Researcher: The target is BamE, a subunit of the beta-barrel assembly machine, from Ferrimonas: MRWMGITVAALLLLSGCSRITQDNYDKLELGMSKADVEAVIGRADDCSGSMGTETCVWGTDQRQIKVGFAADRAMLFTHKGL

The starting binder is an antibody Fv: VH: QVQLQESGPGLVAPSQSLSITCTVSGFSLTRNIVNWVRQPPGKGLEWLGMIFRDGGTMYNSALKSRLSISKDNSKSQVFLKMNSLHTDDTARYYCARVYDRYMDYWGQGTTVTVSS VL: DIVLTQSPASLSASVGETVTITCRASGNAYNNVAWYQQKQGKSPQLLVYYADNLEDGVPSRFSGSGSGTQYSLKINSLQPDDFGSYYCQHGGIDMWTFGGGTKLEIK

Predicted starting complex, target first:
């Protein structure tokens, strides 16, 4: 039961749990809202910013996407380890 | 085939307004972002602003009070308007397609001279 | 806002030489750096995007590199057609900026 559950969970992780991928990064476009970005790559792990700008991070130090927003428009994109 | 072509007034007097039309073909303005860039004679490139797919805009903060960018998606046209012209606004004006995260196609540019 | 400092401002080199043009950003540009070539009287043309990706149709003697605050365009085995001006560009959160340009003259 638990070992078969681990196998099913691993398959589910491969099929949809990790949205921090090169293919999904390539779908991101200038001018997307934060909501539009999150629809592609999932909820941001951490966001910070001031005065109408916001930078959000997805993933880990080894495998991540960063997106910078101005007035809820995605304007700066970086990725690492994808 | 992607093309952009600028059309402007050539000569304009100071304190007047500049209007430039960018006509595009080979891509849709509902799916693409367009930048405006200028180049004073013998000088470097200066970003002016962009118009997003939805018609929203972003401007160079130093020029924001004088700039207006708009478009007509059905005519495949993007418009640049700049008010309160100075002789320093003399430049070649370009429109360029933003694709993904860079400018992959540029128009040939149109020269605008601001002079009495 | 990121300020881009291009170096050198001008450069003379012979056909067959290798040259490197640099672009220093005032803060981390996160590889959001592109390089453009502008031949005299012509529009800019994209050479390199995202620091090190060569645009389709650009000769392989061009290459980009860098990260953080330091970026470079390298031209191996210069050809007569390579003369003109070169610009780096950064797309920032609320401002897009260009370097001051490098004028490349072929001896």
């Amino acid at each position: 039961m638990r070992w078969m559950g681990i196998t099913v969970a691993a398959l589910l992780l491969l099929s949809g749990c990790s949205r921090i991928t090169q293919d999904n990064y390539d779908k991101l476009e200038l001018g997307m809202s934060k909501a539009d970005v999150e629809a592609v790559i999932g909820r941001a792990d951490d966001c910070s910013g001031s005065m109408g700008t916001e930078t959000c991070v997805w993933g880990t130090d080894q495998r991540q996407i960063k997106v910078g927003f101005a007035a809820d428009r995605a304007m700066l994109f970086t990725h690492k380890g994808l | 085939q992607v093309q952009l072509q600028e059309s402007g007034p050539g000569l304009v007097a100071p304190s007047q307004s500049l209007s430039i039309t960018c006509t595009v073909s080979g891509f849709s303005l509902t799916r693409n972002i367009v930048n405006w860039v200028r180049q004073p004679p013998g000088k470097g490139l200066e970003w002016l602003g962009m118009i997003f797919r939805d018609g929203g805009t972003m401007y160079n903060s130093a020029l924001k009070s004088r700039l207006s960018i708009s478009k007509d998606n059905s005519k495949s046209q993007v418009f640049l308007k700049m008010n309160s012209l100075h002789t320093d606004d003399t430049a070649r004006y370009y429109c360029a397609r933003v694709y993904d995260r860079y400018m992959d196609y540029w128009g040939q540019g149109t020269t605008v001279t601001v002079s009495s | 806002d990121i300020v881009l400092t291009q170096s050198p401002a001008s450069l003379s080199a012979s056909v067959g030489e290798t040259v490197t043009i640099t672009c220093r950003a005032s803060g981390n540009a996160y590889n959001n750096v592109a390089w453009y070539q502008q031949k005299q009287g012509k529009s800019p043309q994209l050479l390199v995007y995202y620091a090190d990706n060569l645009e389709d149709g650009v000769p392989s003697r061009f290459s980009g590199s860098g990260s953080g605050t330091q970026y470079s365009l390298k031209i191996n085995s210069l050809q007569p057609d390579d003369f003109g001006s070169y610009y780096c560009q950064h797309g920032g959160i609320d401002m897009w900026t260009f370097g001051g340009g490098t004028k490349l003259e072929i001896k």

How does it sit?

Modeller: Every structure and effect here comes from comparing computed predictions, not from measurement. Numbering runs sequentially along each chain, and residues not labelled heavy or light are the target's.

The Fv covers a loop and neighboring strands. Heavy Ile33 and light Trp96 rest against Leu30 in the loop, while heavy Met50, Phe52 and Met58 gather around Met75. Heavy Arg53 forms a salt bridge with Glu29, heavy Asp54 forms another with Arg73, and heavy Arg101 lies against Phe77. Light Tyr30, Asn32 and Tyr50 follow the strand from Leu76 to His79, and light Ile93 sits over Thr53, Gly68, Ala70 and Leu76.

Researcher: The first round combines heavy Ile33 to Leu, heavy Phe52 to Arg and heavy Arg101 to Lys. What happens?

Modeller: This is a much poorer predicted binder. It has no reliable placement, so its contacts are unknown. Replacing the ring that lay on Gly31, Arg73 and Met75 with a positive charge could repel Arg73, but the substitutions cannot be separated.

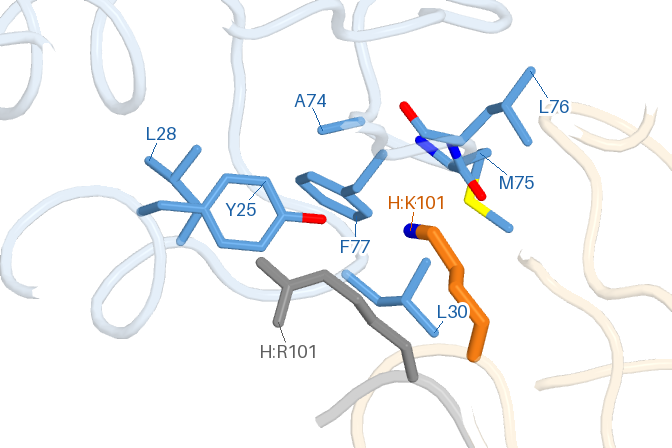
Heavy Arg101 to Lys near Leu28 and Phe77, with the variant overlaid on the earlier pose; the old side chain is gray, the new one orange and the target's residues blue. Throughout, dashed lines are the polar contacts of just the one model drawn; the discussion ignores those that don't recur across predictions.

Researcher: What about heavy Arg53 to Lys, light Gly91 to Arg and light Ile93 to Val?

Modeller: Predicted affinity is essentially unchanged. Heavy Lys53 keeps the Glu29 salt bridge but loses a hydrogen bond to the Leu30 backbone. Light Arg91 reaches Leu30 and the Met75 backbone, while light Val93 trades Thr53 and Leu76 for Phe69. Gains and losses may cancel, and the starting design remains the incumbent.

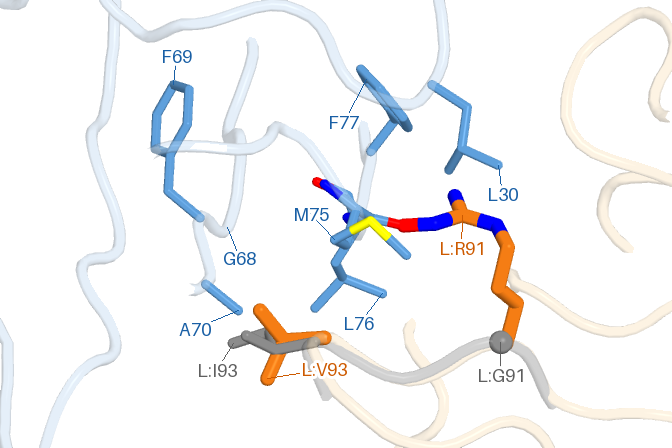
Light Ile93 to Val and light Gly91 to Arg, with Leu30, Gly68, Phe69 and Met75.

Researcher: And heavy Arg101 to Phe with light Gly92 to Tyr?

Modeller: The calculation strongly disfavors the pair. Heavy Phe101 adds Leu30, Met75 and Leu76 to the existing Phe77 contact, and light Tyr92 meets Leu76, where glycine only grazed Met75. The added packing does not explain the loss.

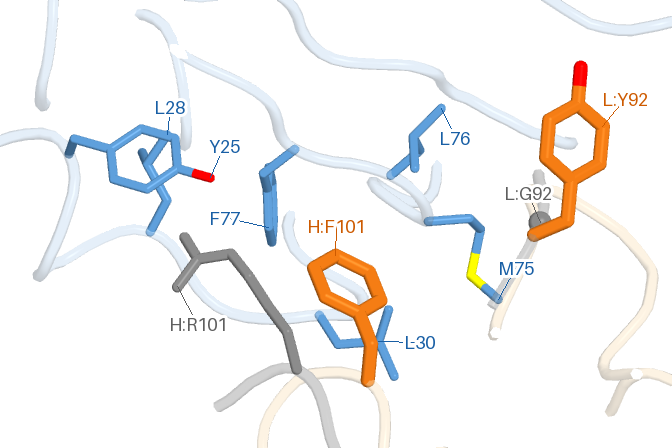
Heavy Arg101 to Phe and light Gly92 to Tyr, with Leu30, Met75, Leu76 and Phe77.

Researcher: Next come heavy Ile33 to Trp, heavy Met58 to Val and light Ile93 to Leu.

Modeller: They are predicted to weaken binding greatly, and no dependable pose emerges. Tryptophan might crowd Leu30, where isoleucine fitted, and valine might fall short of Met75, but both ideas are inferences.

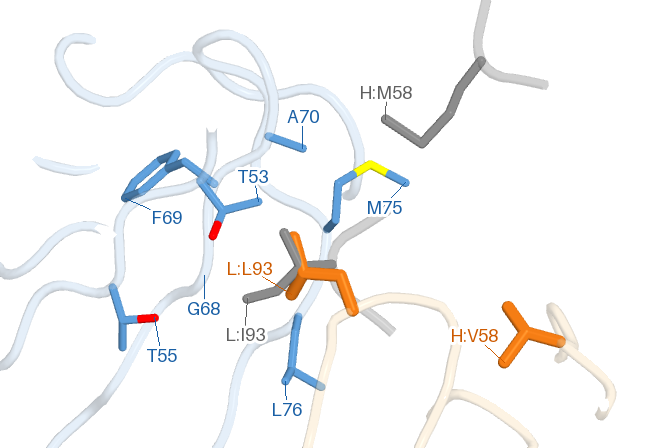
Light Ile93 to Leu and heavy Met58 to Val, with Gly68, Ala70, Met75 and Leu76.

Researcher: What does heavy Asp54 to Phe do alone?

Modeller: It is expected to reduce affinity sharply, leaving the placement uncertain. Aspartate pairs with Arg73, and an uncharged ring cannot make that salt bridge, so this spot probably wants an acid.

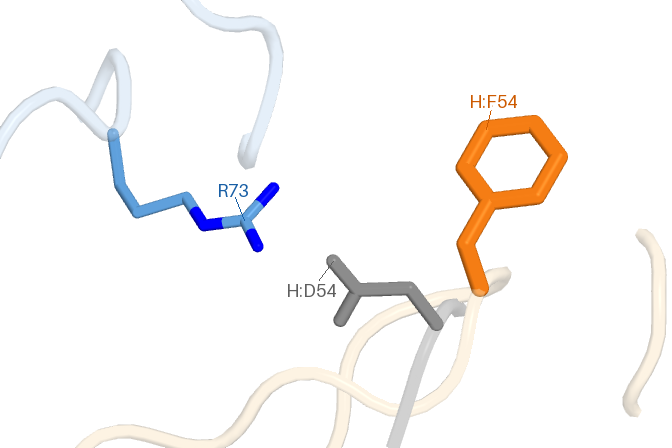
Heavy Asp54 to Phe beside Arg73.

Researcher: How about heavy Asp100 to Leu, light Asn32 to Asp and light Trp96 to Ile?

Modeller: That combination is heavily disfavored by the calculation. Heavy Leu100 gains packing on Glu29 and a main-chain hydrogen bond with Leu30. However, light Asp32 gives up Leu76 and the bond to the Phe77 backbone, and the smaller light Ile96 no longer holds Leu30. The light-chain losses plausibly outweigh the gain.

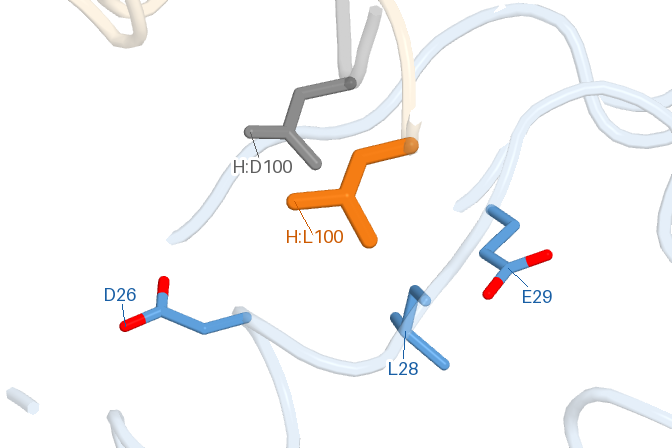
Heavy Asp100 to Leu near Asp26, Leu28 and Glu29.

Researcher: Suppose heavy Arg101 to Lys is paired with light Ile93 to Leu.

Modeller: The pair is expected to enhance affinity, and this design becomes the incumbent. Heavy Lys101 stays on Phe77 and adds a hydrogen bond to the Leu28 backbone, a natural partner for its amino group. Light Leu93 keeps Gly68 and Leu76 while exchanging Thr53 and Ala70 for Phe69. Neither earns sole credit, but both appeared in earlier losing rounds, which casts suspicion on their companions there.

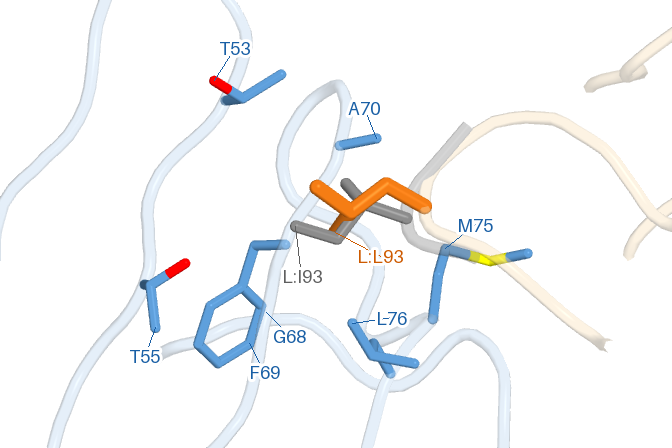
Light Ile93 to Leu among Gly68, Phe69 and Leu76.

Researcher: From there, what of heavy Phe52 to Asp, light Tyr30 to Phe and light Gly92 to Phe?

Modeller: Predicted binding weakens severely, with no trustworthy pose. The substitutions remove the ring over Met75, strip the hydroxyl from the tyrosine near Leu76 and Thr78, and put bulk in place of glycine. Both rounds replacing heavy Phe52 fare badly, though neither isolates it.

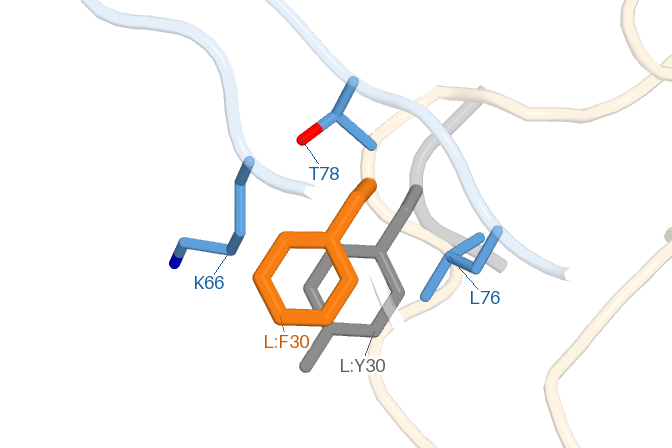
Light Tyr30 to Phe near Lys66, Leu76 and Thr78.

Researcher: And heavy Arg53 to Asn by itself?

Modeller: It gives a poorer predicted binder. Short, neutral asparagine makes no lasting contact, losing both the Glu29 salt bridge and the Leu30 backbone bond. Since lysine kept the bridge in a round with little net change, a long positive side chain seems to be what matters.

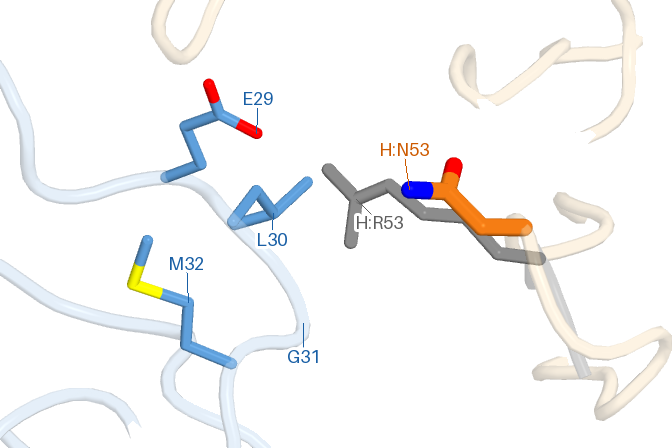
Heavy Arg53 to Asn beside Glu29, Leu30 and Gly31.

Researcher: What follows from heavy Asp100 to Arg?

Modeller: The calculation favors it, making it the incumbent. Aspartate only brushed Leu28 and Leu30, whereas arginine makes a main-chain hydrogen bond with Leu30. Heavy Val98 now meets Leu30 and heavy Lys101 meets Tyr25, though light Tyr30 leaves Leu76. No new salt bridge appears, so the benefit may come from better loop seating or from removing an acid near Asp26 and Glu29.

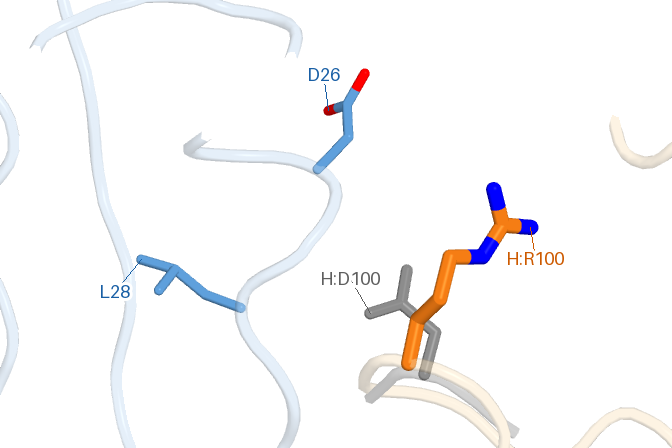
Heavy Asp100 to Arg near Asp26 and Leu28.

Researcher: Now take heavy Arg100 to Asn, light Tyr30 to Asp and light Leu93 to Val.

Modeller: Expected affinity stays about level, so the incumbent stands. Heavy Asn100 loses the Leu30 bond, and heavy Lys101 comes off Tyr25. Light Asp30 still touches Thr78, and light Val93 swaps Leu76 for Ala70. The contacts do not reveal what offsets the losses.

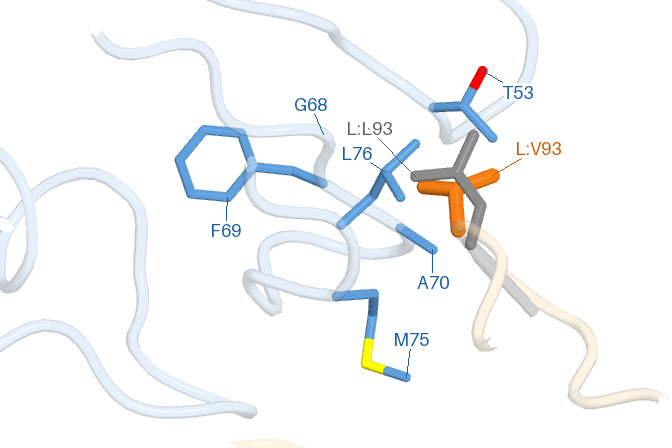
Light Leu93 to Val among Gly68, Phe69, Ala70 and Leu76.

Researcher: What about light Gly92 to Asn with light Leu93 to Ala?

Modeller: Together they are expected to reduce affinity substantially. Light Ala93 touches Met75 but abandons Gly68, Phe69 and Leu76, while light Asn92 only skims Met75 and Leu76. Alanine is probably too small to cover the surface that Gly68, lacking a side chain, leaves open. Losing the binder's flexible glycine may also hurt.

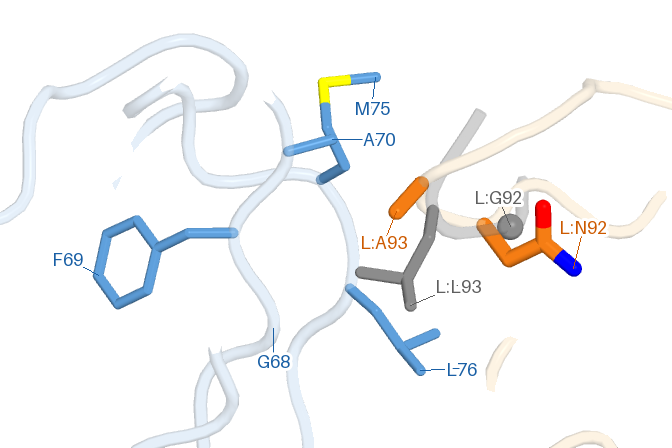
Light Leu93 to Ala and light Gly92 to Asn, with Gly68, Phe69, Met75 and Leu76.

Researcher: How do heavy Arg100 to Leu, light Tyr30 to Trp and light Asn32 to Phe fare?

Modeller: They make a better predicted binder, which takes over as the incumbent. Where tyrosine touched only Thr78, light Trp30 spreads across Thr55, Lys66, Val67, Leu76, Phe77 and Thr78, with a backbone hydrogen bond to the last. Light Phe32 gives up the bond to Phe77 but packs against it and Leu76. Heavy Leu100 keeps the Leu30 bond and adds Glu29. Broad rings plausibly suit this largely nonpolar strand surface, though the credit is shared.

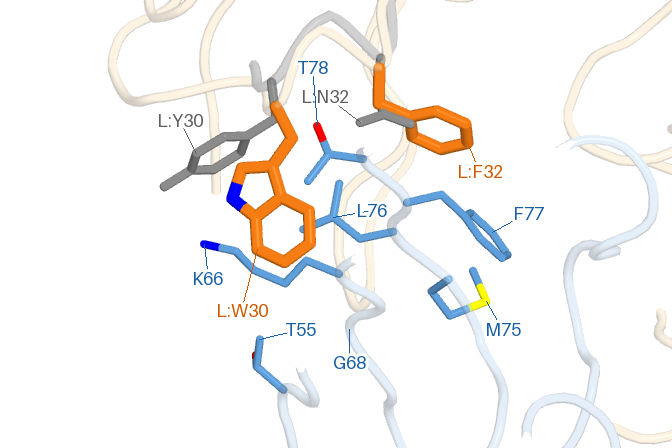
Light Tyr30 to Trp and light Asn32 to Phe, with Thr55, Lys66, Leu76, Phe77 and Thr78.

Researcher: And heavy Leu100 to Met alone?

Modeller: This is predicted to weaken binding markedly. Methionine loses the Glu29 packing and the main-chain bond, only grazing Leu30, and light Trp30 slips off Val67 and Phe77. Greasiness alone is evidently insufficient, and in this setting leucine's shape may help seat both chains.

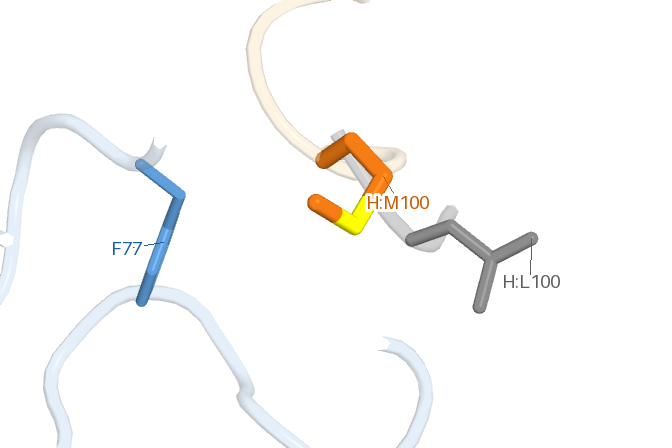
Heavy Leu100 to Met with Phe77, the old binder overlaid on the new pose.

Researcher: Consider heavy Lys101 to Leu, light Gly91 to Lys and light Leu93 to Phe.

Modeller: The result is a far poorer predicted binder. Heavy Leu101 moves onto Leu30 and Leu76 and cannot make lysine's hydrogen bonds to the Tyr25 and Leu28 backbones. Light Lys91 reaches Leu30 and the Met75 backbone, and light Phe93 shifts from Thr53 and Leu76 toward Ala70 and Met75. Heavy Met50 and Val98 lose their packing, so the new contacts may come at the expense of established ones.

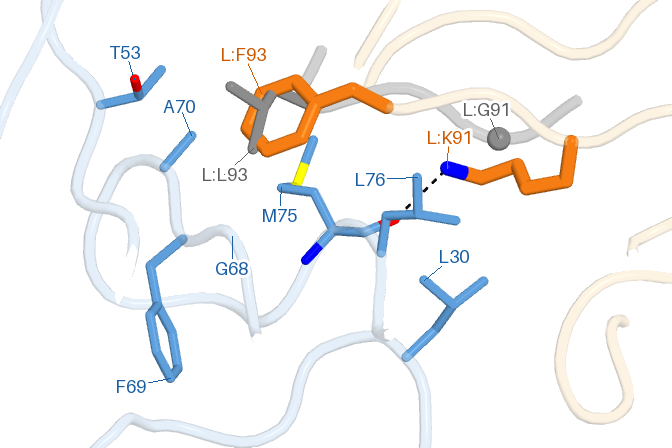
Light Leu93 to Phe and light Gly91 to Lys, with Leu30, Gly68, Ala70 and Met75.

Researcher: What happens with light Trp30 to Gly and light Gly91 to Glu?

Modeller: Expected affinity drops steeply. Glycine retains none of tryptophan's contacts, light Glu91 barely reaches Leu76, and light Tyr50 loses its hold on Thr78 and His79. Small gains by light Phe32 and Leu93 apparently cannot make up for that bare surface.

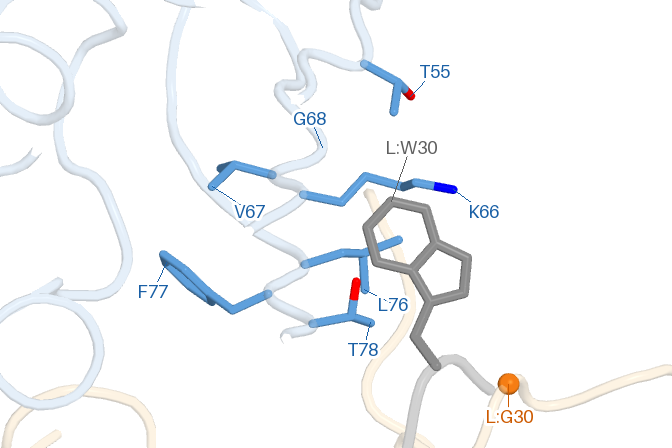
Light Trp30 to Gly, with Thr55, Lys66, Val67, Leu76 and Thr78.

Researcher: And heavy Leu100 to Asn, light Trp30 to Tyr and light Leu93 to Val?

Modeller: The calculation disfavors these by a wide margin. Heavy Asn100 loses Glu29 and the Leu30 bond, light Tyr30 covers just Leu76 and Thr78, and light Val93 trades Thr53 and Phe69 for Ala70. Heavy Met50 and Val98 also leave Leu30, and heavy Lys101 loses its Tyr25 bond. The same asparagine and valine appeared in a neutral round, so the missing tryptophan or the changed surroundings may matter most.

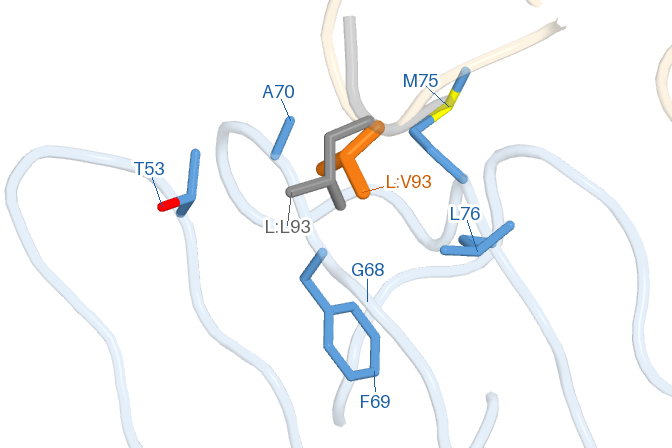
Light Leu93 to Val among Thr53, Gly68, Ala70 and Leu76.

Researcher: Which design is best overall?

Modeller: The incumbent from round thirteen, a far better predicted binder than the start, with a confidently modelled interface: VH: QVQLQESGPGLVAPSQSLSITCTVSGFSLTRNIVNWVRQPPGKGLEWLGMIFRDGGTMYNSALKSRLSISKDNSKSQVFLKMNSLHTDDTARYYCARVYLKYMDYWGQGTTVTVSS VL: DIVLTQSPASLSASVGETVTITCRASGNAWNFVAWYQQKQGKSPQLLVYYADNLEDGVPSRFSGSGSGTQYSLKINSLQPDDFGSYYCQHGGLDMWTFGGGTKLEIK

It carries heavy Asp100 to Leu, heavy Arg101 to Lys, light Tyr30 to Trp, light Asn32 to Phe and light Ile93 to Leu.

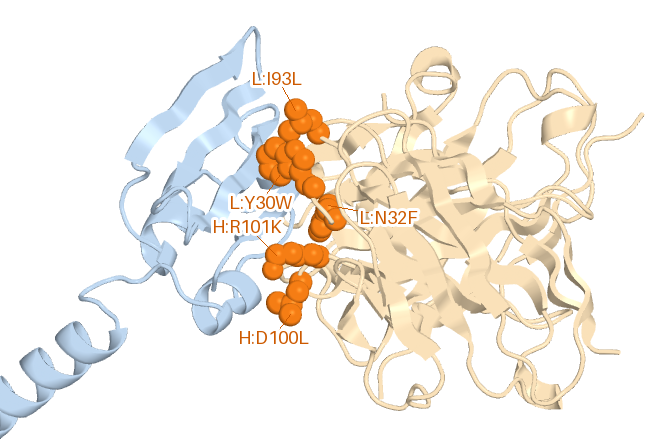
The final complex, with the target pale blue, the binder pale orange and side chains that differ from the start as orange spheres.

Researcher: What does this target want from a binder?

Modeller: The predictions favor nonpolar packing around Leu30 and Met75, supplied by heavy Ile33, Met50, Phe52, Met58 and Val98 and light Trp96. Beside that, they favor complementary charges: a long base at heavy 53 for Glu29 and an acid at heavy 54 for Arg73. Along the target's loop, they prefer leucine at heavy 100, with lysine at heavy 101 bonding to the Tyr25 and Leu28 backbones. Over the strands, they favor tryptophan at light 30, phenylalanine at light 32 and a medium branched side chain at light 93, with light Tyr50 retained at Thr78 and His79.

The clearest things to avoid are breaking either salt bridge and putting methionine at heavy 100. On evidence from combined substitutions only, the predictions also discourage charge at heavy 52, hydrophobic replacements at heavy 101, replacing light Gly92, and shrinking light Trp30 or Trp96 or cutting light 93 down to alanine.